# Editing a nanobody against a helical DUF465 protein

The nanobody covered a helical surface of a DUF465 domain-containing protein from Pseudomonadota, where leucines, tyrosines and a methionine lay among arginines, histidines and a glutamate. All structures and binding effects here were computed, not measured, and may be mistaken.

Target sequence: MSHTPFELSEEFPEYAPLIQKMNKGDAHFQRLTEAYHTLNRYVHRAESDIEPTSHQYLEEMKVRRSHLKDEILQMLKTGSEKPESDTPSSENPSIHSDF

Starting nanobody: QVQLVESGGGLVQAGGSLRLSCAASGRTLSIYSLGWYRQAPGKQRELVAAISVQGGTKYGDFVKGRFTISRGNAKNTVYLQMNSLSVEDTAVYYCAAQLIRNIFEPFTDPDDVDYWGQGTQVTVSS

Computed backbone of the complex, before any changes:
């Protein structure tokens, strides 16, 4: 029952609208954010002693969480360079009759 | 973006052996299990073997100890050593990358595979 990765919006507040948009429109992005959410929940439980685990295993999970976050960030950077809207630039070609 | 390239397929006599290789490249392979599926004509793709980033392995039931999945020490390369081949092993073998679905289960449904290779044909003649 996850439909918004609100934890990612806290990590990347400048991308929060794009995260919501891509989560609805990009199945691969949705799978990445679901994986991040699942792993983040596991790490939180382990750190809170709800589900204790070895220190080494916990550190490995934190490294994987960091790698998921990096992959998501890379997609967000690419998505912001490929704008979903054609924001009109200011270059209308018709007004240069003299300069 | 994960790219997967298989090699090592071909024609082999029944009872023979073959070693498949899959070179995986991508920015964040540590969040993917790698493995092998196969598909014979008219059949569904089925798991052959998978290996987690931590080295855990899982095999399809039909393998029965005949195949071994392993990782190259230096790289994101996985191998499938296939021994005691029979004509029923004839199929296209695909390298696959599956995003970690659960931190304790390195393998999931083929419908959840994120990246497929192009496939390499293995043909076992009797």
């Amino acid at each position: 029952m996850s439909h918004t990765p609100f934890e990612l919006s806290e990590e990347f507040p400048e991308y929060a609208p794009l995260i919501q948009k891509m989560n609805k429109g990009d199945a691969h992005f949705q799978r990445l954010t679901e994986a991040y959410h699942t792993l983040n929940r596991y790490v939180h439980r382990a750190e809170s002693d709800i589900e204790p685990t070895s220190h080494q295993y916990l550190e490995e999970m934190k490294v994987r969480r960091s790698h998921l976050k990096d992959e998501i960030l890379q997609m967000l950077k690419t998505g912001s360079e490929k704008p979903e809207s054609d924001t009109p630039s200011s270059e209308n070609p018709s007004i240069h009759s003299d300069f | 973006q994960v790219q997967l390239v298989e090699s090592g397929g071909g024609l082999v006599q029944a009872g023979g052996s073959l070693r498949l290789s899959c070179a995986a490249s991508g920015r964040t392979l540590s969040i993917y299990s790698l493995g092998w599926y196969r598909q014979a004509p008219g059949k569904q793709r089925e798991l052959v073997a998978a290996i987690s980033v931590q080295g855990g392995t899982k095999y399809g039931d039909f393998v029965k100890g005949r195949f071994t999945i392993s990782r190259g020490n230096a790289k994101n390369t996985v191998y499938l050593q296939m021994n005691s081949l029979s004509v029923e092993d004839t199929a296209v073998y695909y390298c696959a990358a599956q995003l970690i679905r659960n931190i304790f289960e390195p393998f999931t449904d083929p419908d959840d595979v994120d990246y497929w290779g192009q496939g390499t044909q293995v043909t076992v003649s009797s």

Numbering is sequential along each chain and follows no antibody scheme. At the start, the nanobody's first binding loop, CDR1, lay against target His67, Leu68 and Glu71. CDR2 met target Tyr57 and Arg64, while CDR3 stretched from target His28 and Arg31 across to Tyr42 and Met61. A script chose the edits, applying each set to the running best.

## 1. I31T/I103V

With I31T/I103V, predicted affinity fell. Binder Ile31 in CDR1 had rested on target His67 and Leu68, and binder Ile103 in CDR3 on target Leu39, Tyr42 and Met61. Both edits trimmed hydrophobic surface, a plausible cost, but the design could not be placed reliably. The starting nanobody remained the running best.

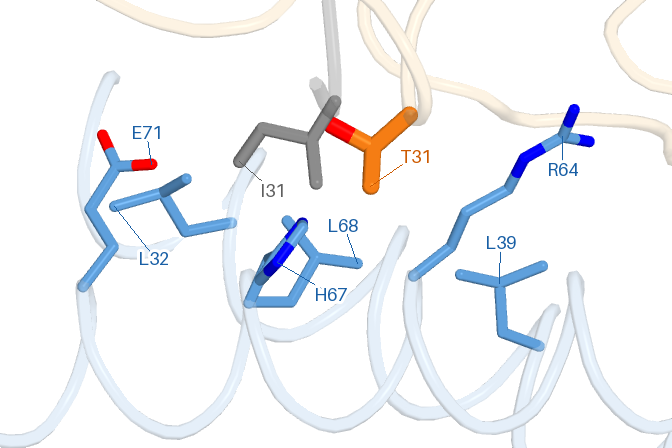
I31T near target His67 and Leu68, with the old side chain gray, the new one orange and target residues blue. In every panel, a dashed line is a polar contact in that particular model; only those that persist from model to model count as bonds in the text.

## 2. V53D/L99E

V53D/L99E reduced predicted binding and was dropped. Binder Val53 in CDR2 had touched target Arg64, and binder Leu99 in CDR3 had met target Arg31, Leu32 and Ala35. No dependable pose emerged. Acids can pair with arginines, but burying their charge may have cost more than pairing returned.

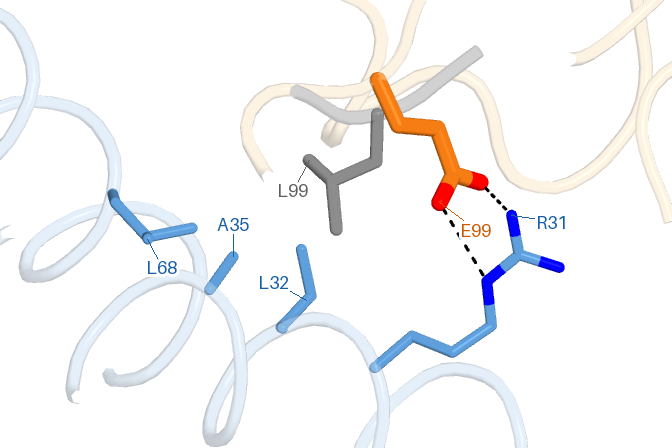
L99E beside target Arg31, Leu32, Ala35 and Leu68.

## 3. S30D/L99W/D114K

The S30D/L99W/D114K design was less likely to bind, by the model, and was set aside. Binder Ser30 had hydrogen-bonded to target His67, and binder Asp114 in CDR3 had formed a salt bridge with target Arg31. Lysine reversed that charge, while tryptophan added bulk at nearby position 99. Either could have hurt, though the new geometry was uncertain.

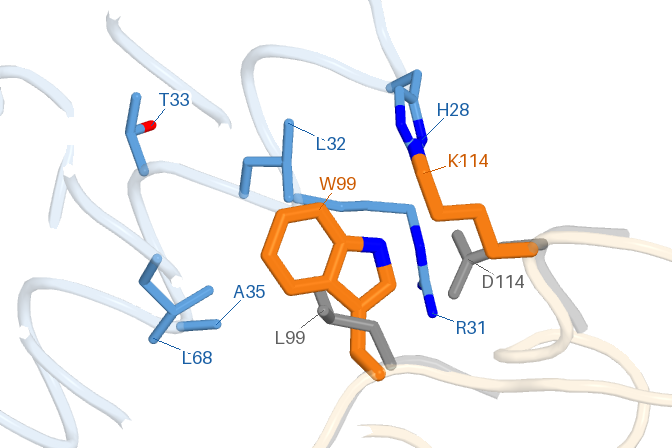
L99W/D114K laid onto the earlier pose, near target His28, Arg31 and Leu32.

## 4. T28I

T28I left predicted binding essentially unchanged and was not kept. In CDR1, isoleucine preserved threonine's packing against target His67 and Glu71 but lacked the hydroxyl for its hydrogen bond to Glu71. A new salt bridge between binder Arg101 and target Glu34 may have compensated.

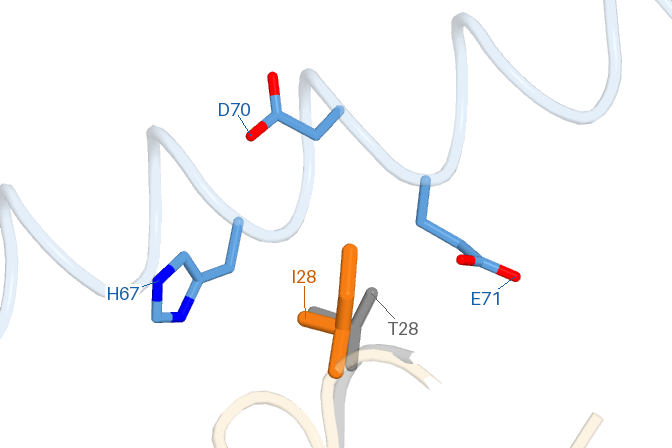
T28I beside target His67, Asp70 and Glu71.

## 5. S30D

Predicted affinity rose with S30D alone, making this the running best. Binder Asp30 retained serine's hydrogen bond to target His67, packed against His67 and Arg64, and added a backbone hydrogen bond with Arg64. Binder Ile31 also reached that arginine. A short, acidic side chain probably suited this basic patch, although no salt bridge appeared.

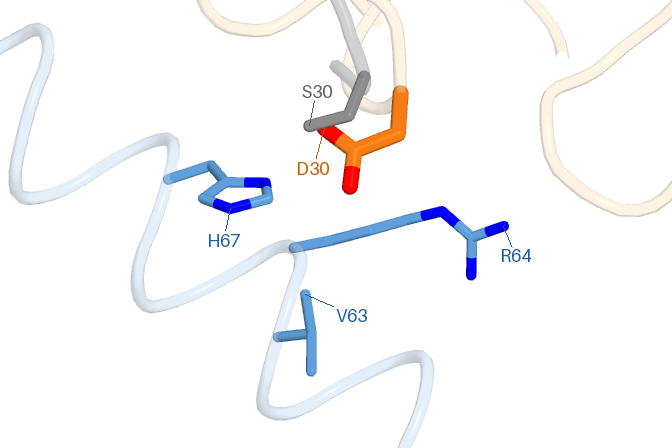
S30D with target Val63, Arg64 and His67.

## 6. R101A

R101A lowered predicted affinity, so the arginine stayed. Binder Arg101 in CDR3 had sat near target Arg31, where like charges might be expected to repel. Alanine removed that pairing and settled against target Ala35 and Thr38. Binder Thr28 lost its hydrogen bond to target Glu71, but other contacts formed, leaving no clear explanation.

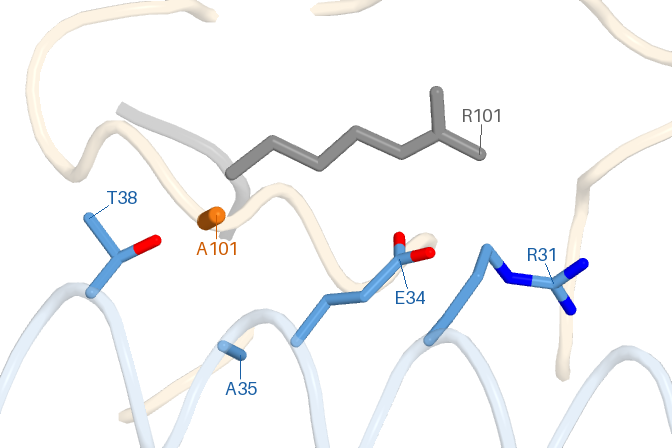
R101A among target Arg31, Glu34, Ala35 and Thr38.

## 7. I100L/R101A

Predicted binding was reduced with I100L/R101A, and neither edit was kept. Binder Ile100 had grazed target Ala35 and Leu39, and leucine only brushed Arg31 and Ala35. Binder Ala101 met target Glu34 and made a backbone hydrogen bond with Thr38. Since R101A had hurt alone, it was the likelier cause.

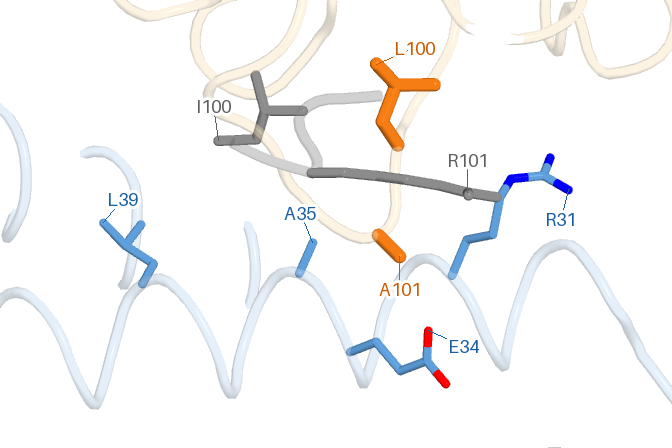
I100L/R101A near target Arg31, Glu34, Ala35 and Leu39.

## 8. T28R/D30L

For T28R/D30L, predicted affinity was lower, and the running best stood. Binder Arg28 replaced threonine's packing and hydrogen bond with a salt bridge to target Glu71. Binder Leu30 kept the backbone bond with target Arg64 but lost the packing there and the hydrogen bond to His67. Those losses may have outweighed the new charge pair.

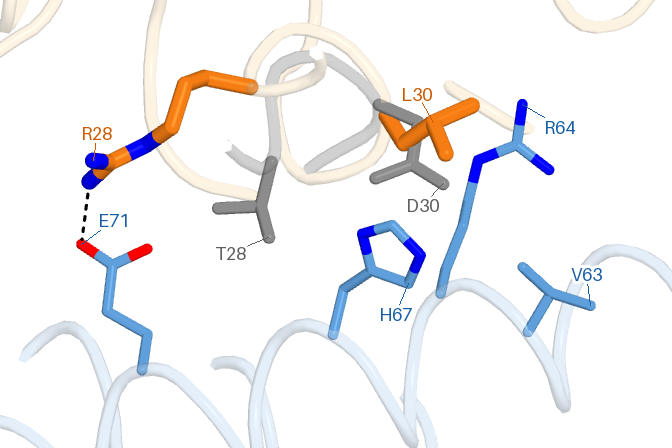
T28R/D30L alongside target Arg64, His67 and Glu71.

## 9. D30H/I103F

D30H/I103F made the nanobody far less likely to bind, by the model, and was discarded. Binder Asp30 had engaged target Arg64 and His67, while binder Ile103 lay against target Tyr42 and Met61. The larger rings may have fitted poorly, but there was no trustworthy pose to show it.

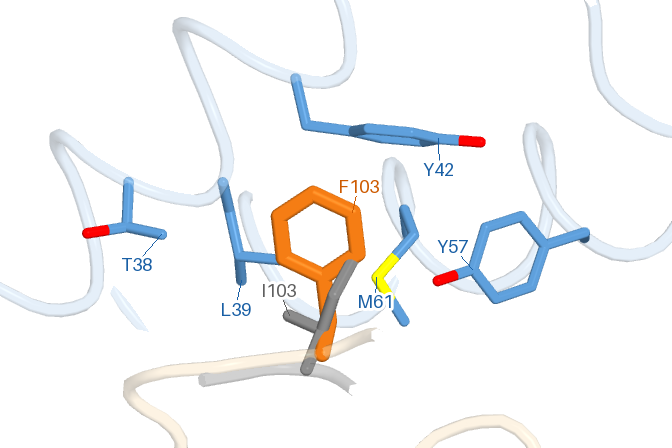
I103F near target Leu39, Tyr42 and Met61.

## 10. L34V

Predicted affinity held about level with L34V, which was not carried forward. Neither leucine nor valine at this CDR1 position made steady contact with the target. Elsewhere, binder Tyr115 gained a hydrogen bond to target His28 as binder Thr28 lost its bond to target Glu71, perhaps an even trade.

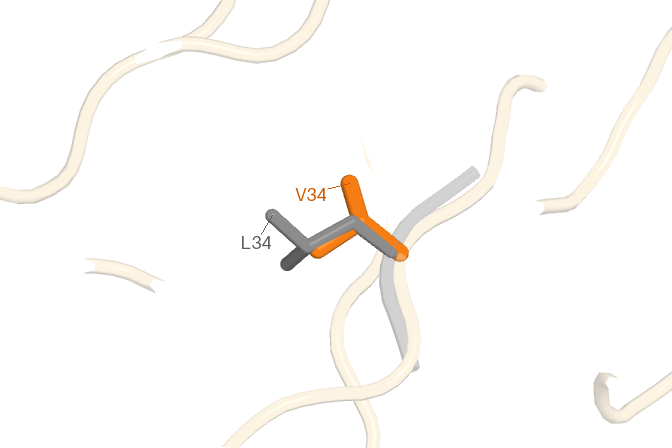
L34V with the old binder laid onto the new pose and no target residue close enough to draw.

## 11. R27Y/Y32I

After R27Y/Y32I, predicted affinity fell sharply, and both CDR1 edits were dropped. Binder Arg27 had formed a salt bridge with target Glu71, while binder Tyr32 only skimmed target His28. Losing the charge pair or disturbing the loop's shape could explain the fall, though the design's placement was unresolved.

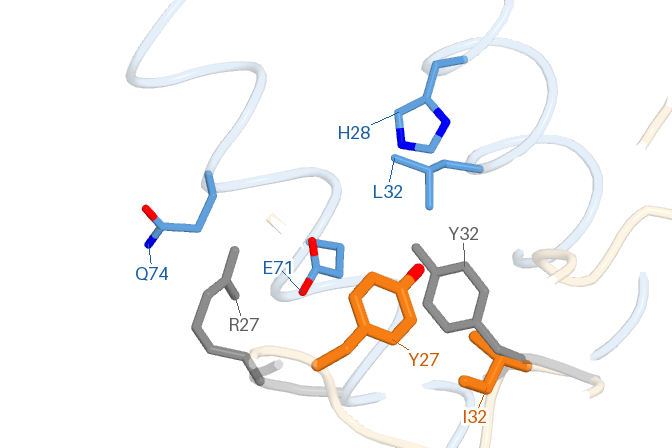
R27Y/Y32I laid onto the earlier pose, near target His28, Leu32 and Glu71.

## 12. Q54M/L99F/I100L

Q54M/L99F/I100L improved predicted binding and became the running best. In CDR2, Gln54 had leaned on target Tyr57. Methionine instead reached target Leu39, Tyr42 and Met61, with a backbone hydrogen bond to Tyr57.

Binder Phe99 stayed on target Arg31 and Leu32, exchanged Ala35 for His28, and added a backbone hydrogen bond with Arg31. Binder position 100 went from glancing contact to packing against target Arg31, Leu32, Ala35 and Leu68. The pose shifted, costing binder Thr28 contacts. Fuller coverage of the hydrophobic surface probably helped, but no single edit could be credited.

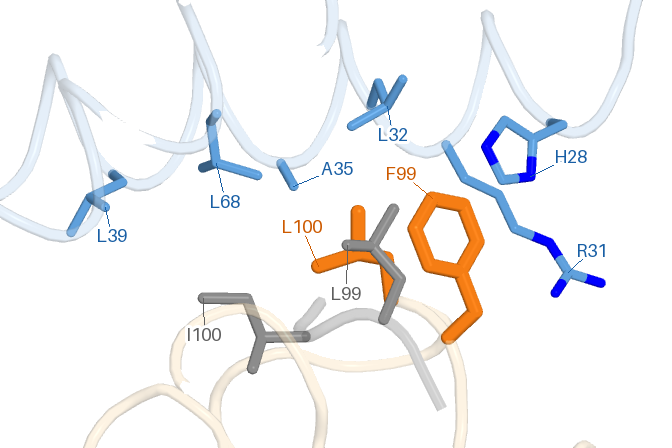
L99F/I100L among target His28, Arg31, Leu32, Ala35 and Leu68.

## 13. R101A

On this background, R101A greatly reduced predicted binding and was rejected. Binder Arg101 had packed against target Arg31 despite their shared charge. Alanine made no lasting contact, and binder Leu100 also lost touch with that target residue. Arginine's long side chain may have supplied packing and steadied the loop.

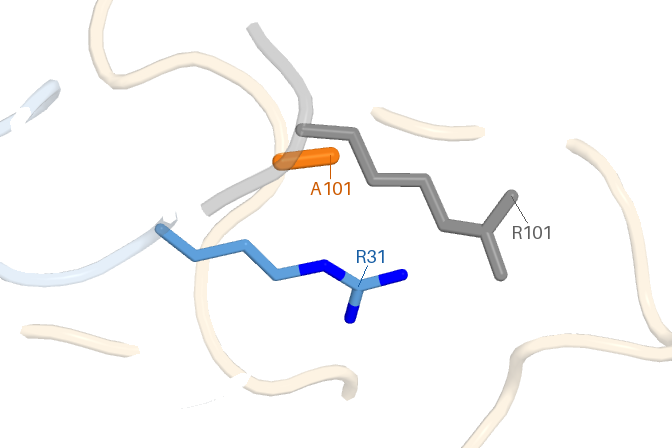
R101A beside target Arg31.

## 14. R27N/D30R/I103W

Predicted affinity was far lower with R27N/D30R/I103W, leaving the running best in place. Binder Arg27 had by now only grazed target Glu71, and binder Ile103 had moved onto target Thr38 and Leu39. The new contacts could not be established. Swapping binder Asp30 for a positive charge beside target Arg64 was one plausible cost, and tryptophan's bulk another.

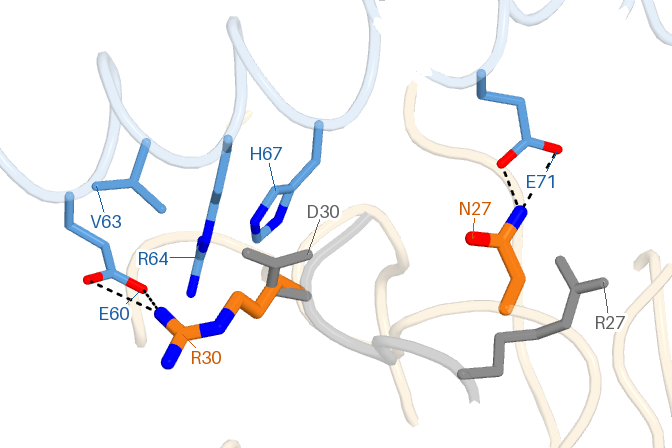
R27N/D30R near target Arg64, His67 and Glu71.

## 15. F104I/D109S

With F104I/D109S, predicted affinity was higher, and both CDR3 edits joined the running best. Binder Ile104 touched target Thr38 as phenylalanine had, while binder Ile103 gained contact with target Ala35. Position 109 had no steady target contact before or after. The loop may have settled better, but these small changes did not reveal which edit mattered.

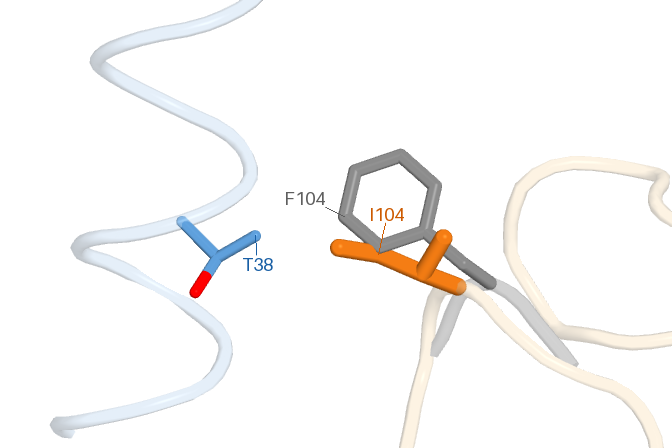
F104I beside target Thr38.

## 16. D30S/R101P

The D30S/R101P design was much less likely to bind, by the model, and was not kept. Binder Ser30 held the hydrogen bond to target His67 but gave up aspartate's contacts with Arg64. Binder Pro101 only brushed target Arg31, where arginine had packed. The pose shifted and binder Leu100 lost its packing on target Arg31, Ala35 and Leu68, suggesting that the disruption spread beyond the edited sites.

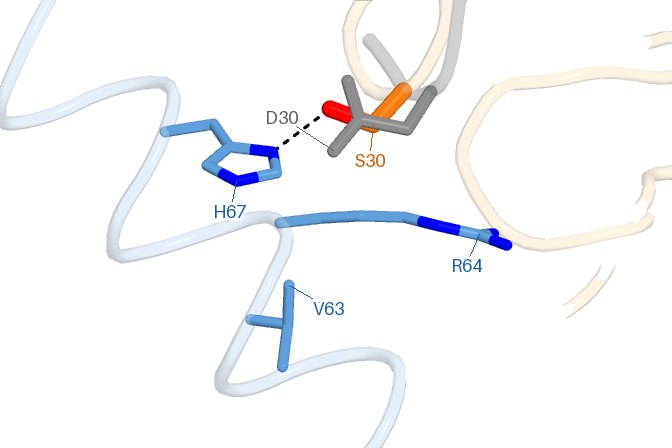
D30S with target Val63, Arg64 and His67.

## 17. V53E/I104H

V53E/I104H sent predicted affinity far lower and was discarded. Binder Val53 had made a backbone hydrogen bond with target Arg64, and binder Ile104 had rested on target Thr38. No reliable pose was found. As in design 2, an acid at position 53 accompanied a loss, but a second polar edit again obscured the cause.

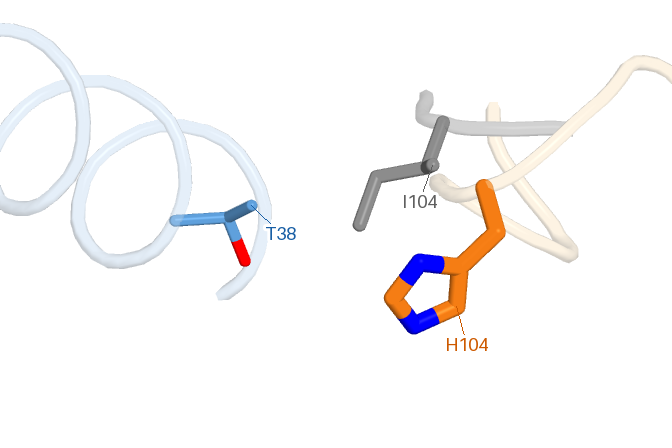
I104H laid onto the earlier pose beside target Thr38.

## 18. F99I/I104F

Predicted binding was greatly reduced by F99I/I104F, so neither edit stayed. Binder Ile99 still touched target His28, Arg31 and Leu32 but lost the backbone hydrogen bond with Arg31. Binder Phe104 met target Tyr42 instead of Thr38. In the shifted pose, binder Met54 left target Leu39 and Tyr42 and traded its backbone bond with Tyr57 for packing. The restored ring may have competed with methionine for that surface.

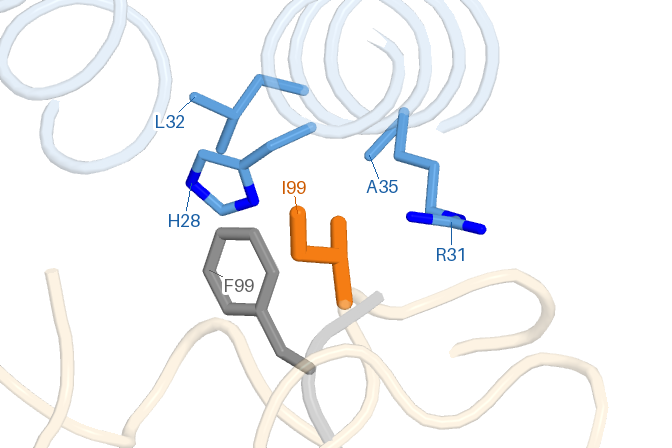
F99I among target His28, Arg31, Leu32 and Ala35.

## What this target wants from a binder

The overall best was design 15, carrying S30D/Q54M/L99F/I100L/F104I/D109S. Its predicted affinity was far higher than the starting nanobody's, and its interface was modelled with confidence.

Final nanobody: QVQLVESGGGLVQAGGSLRLSCAASGRTLDIYSLGWYRQAPGKQRELVAAISVMGGTKYGDFVKGRFTISRGNAKNTVYLQMNSLSVEDTAVYYCAAQFLRNIIEPFTSPDDVDYWGQGTQVTVSS

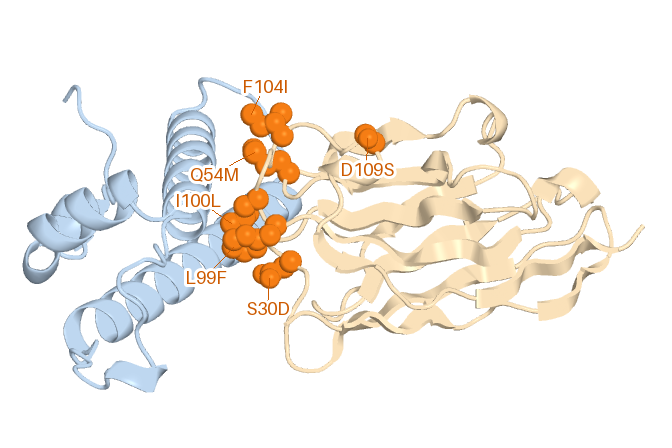
The whole final complex, with the target pale blue, the binder pale orange and side chains that differ from the start as orange spheres.

In CDR1, the predictions favored a short, acidic hydrogen-bond partner, Asp30, against target Arg64 and His67. This was the only gain traced to a single edit. Nearby, the binder's hydrophobic Ile31 covered target His67 and Leu68, and its Arg27 paired with target Glu71.

Across the middle, they favored hydrophobic side chains, introduced as a group: binder Met54 on target Leu39, Tyr42 and Met61, and binder Phe99 and Leu100 around target Arg31 and Leu32. Binder Arg101 was preferred despite the neighboring positive charge, and the best design placed aliphatic Ile103 and Ile104 against target Thr38.

The clearest thing to avoid, by the predictions, was cutting binder Arg101 back to alanine. They also disfavored designs that replaced Asp30, put acids at binder positions 53 or 99, or put large aromatic rings at 103, although those edits were only tried alongside others.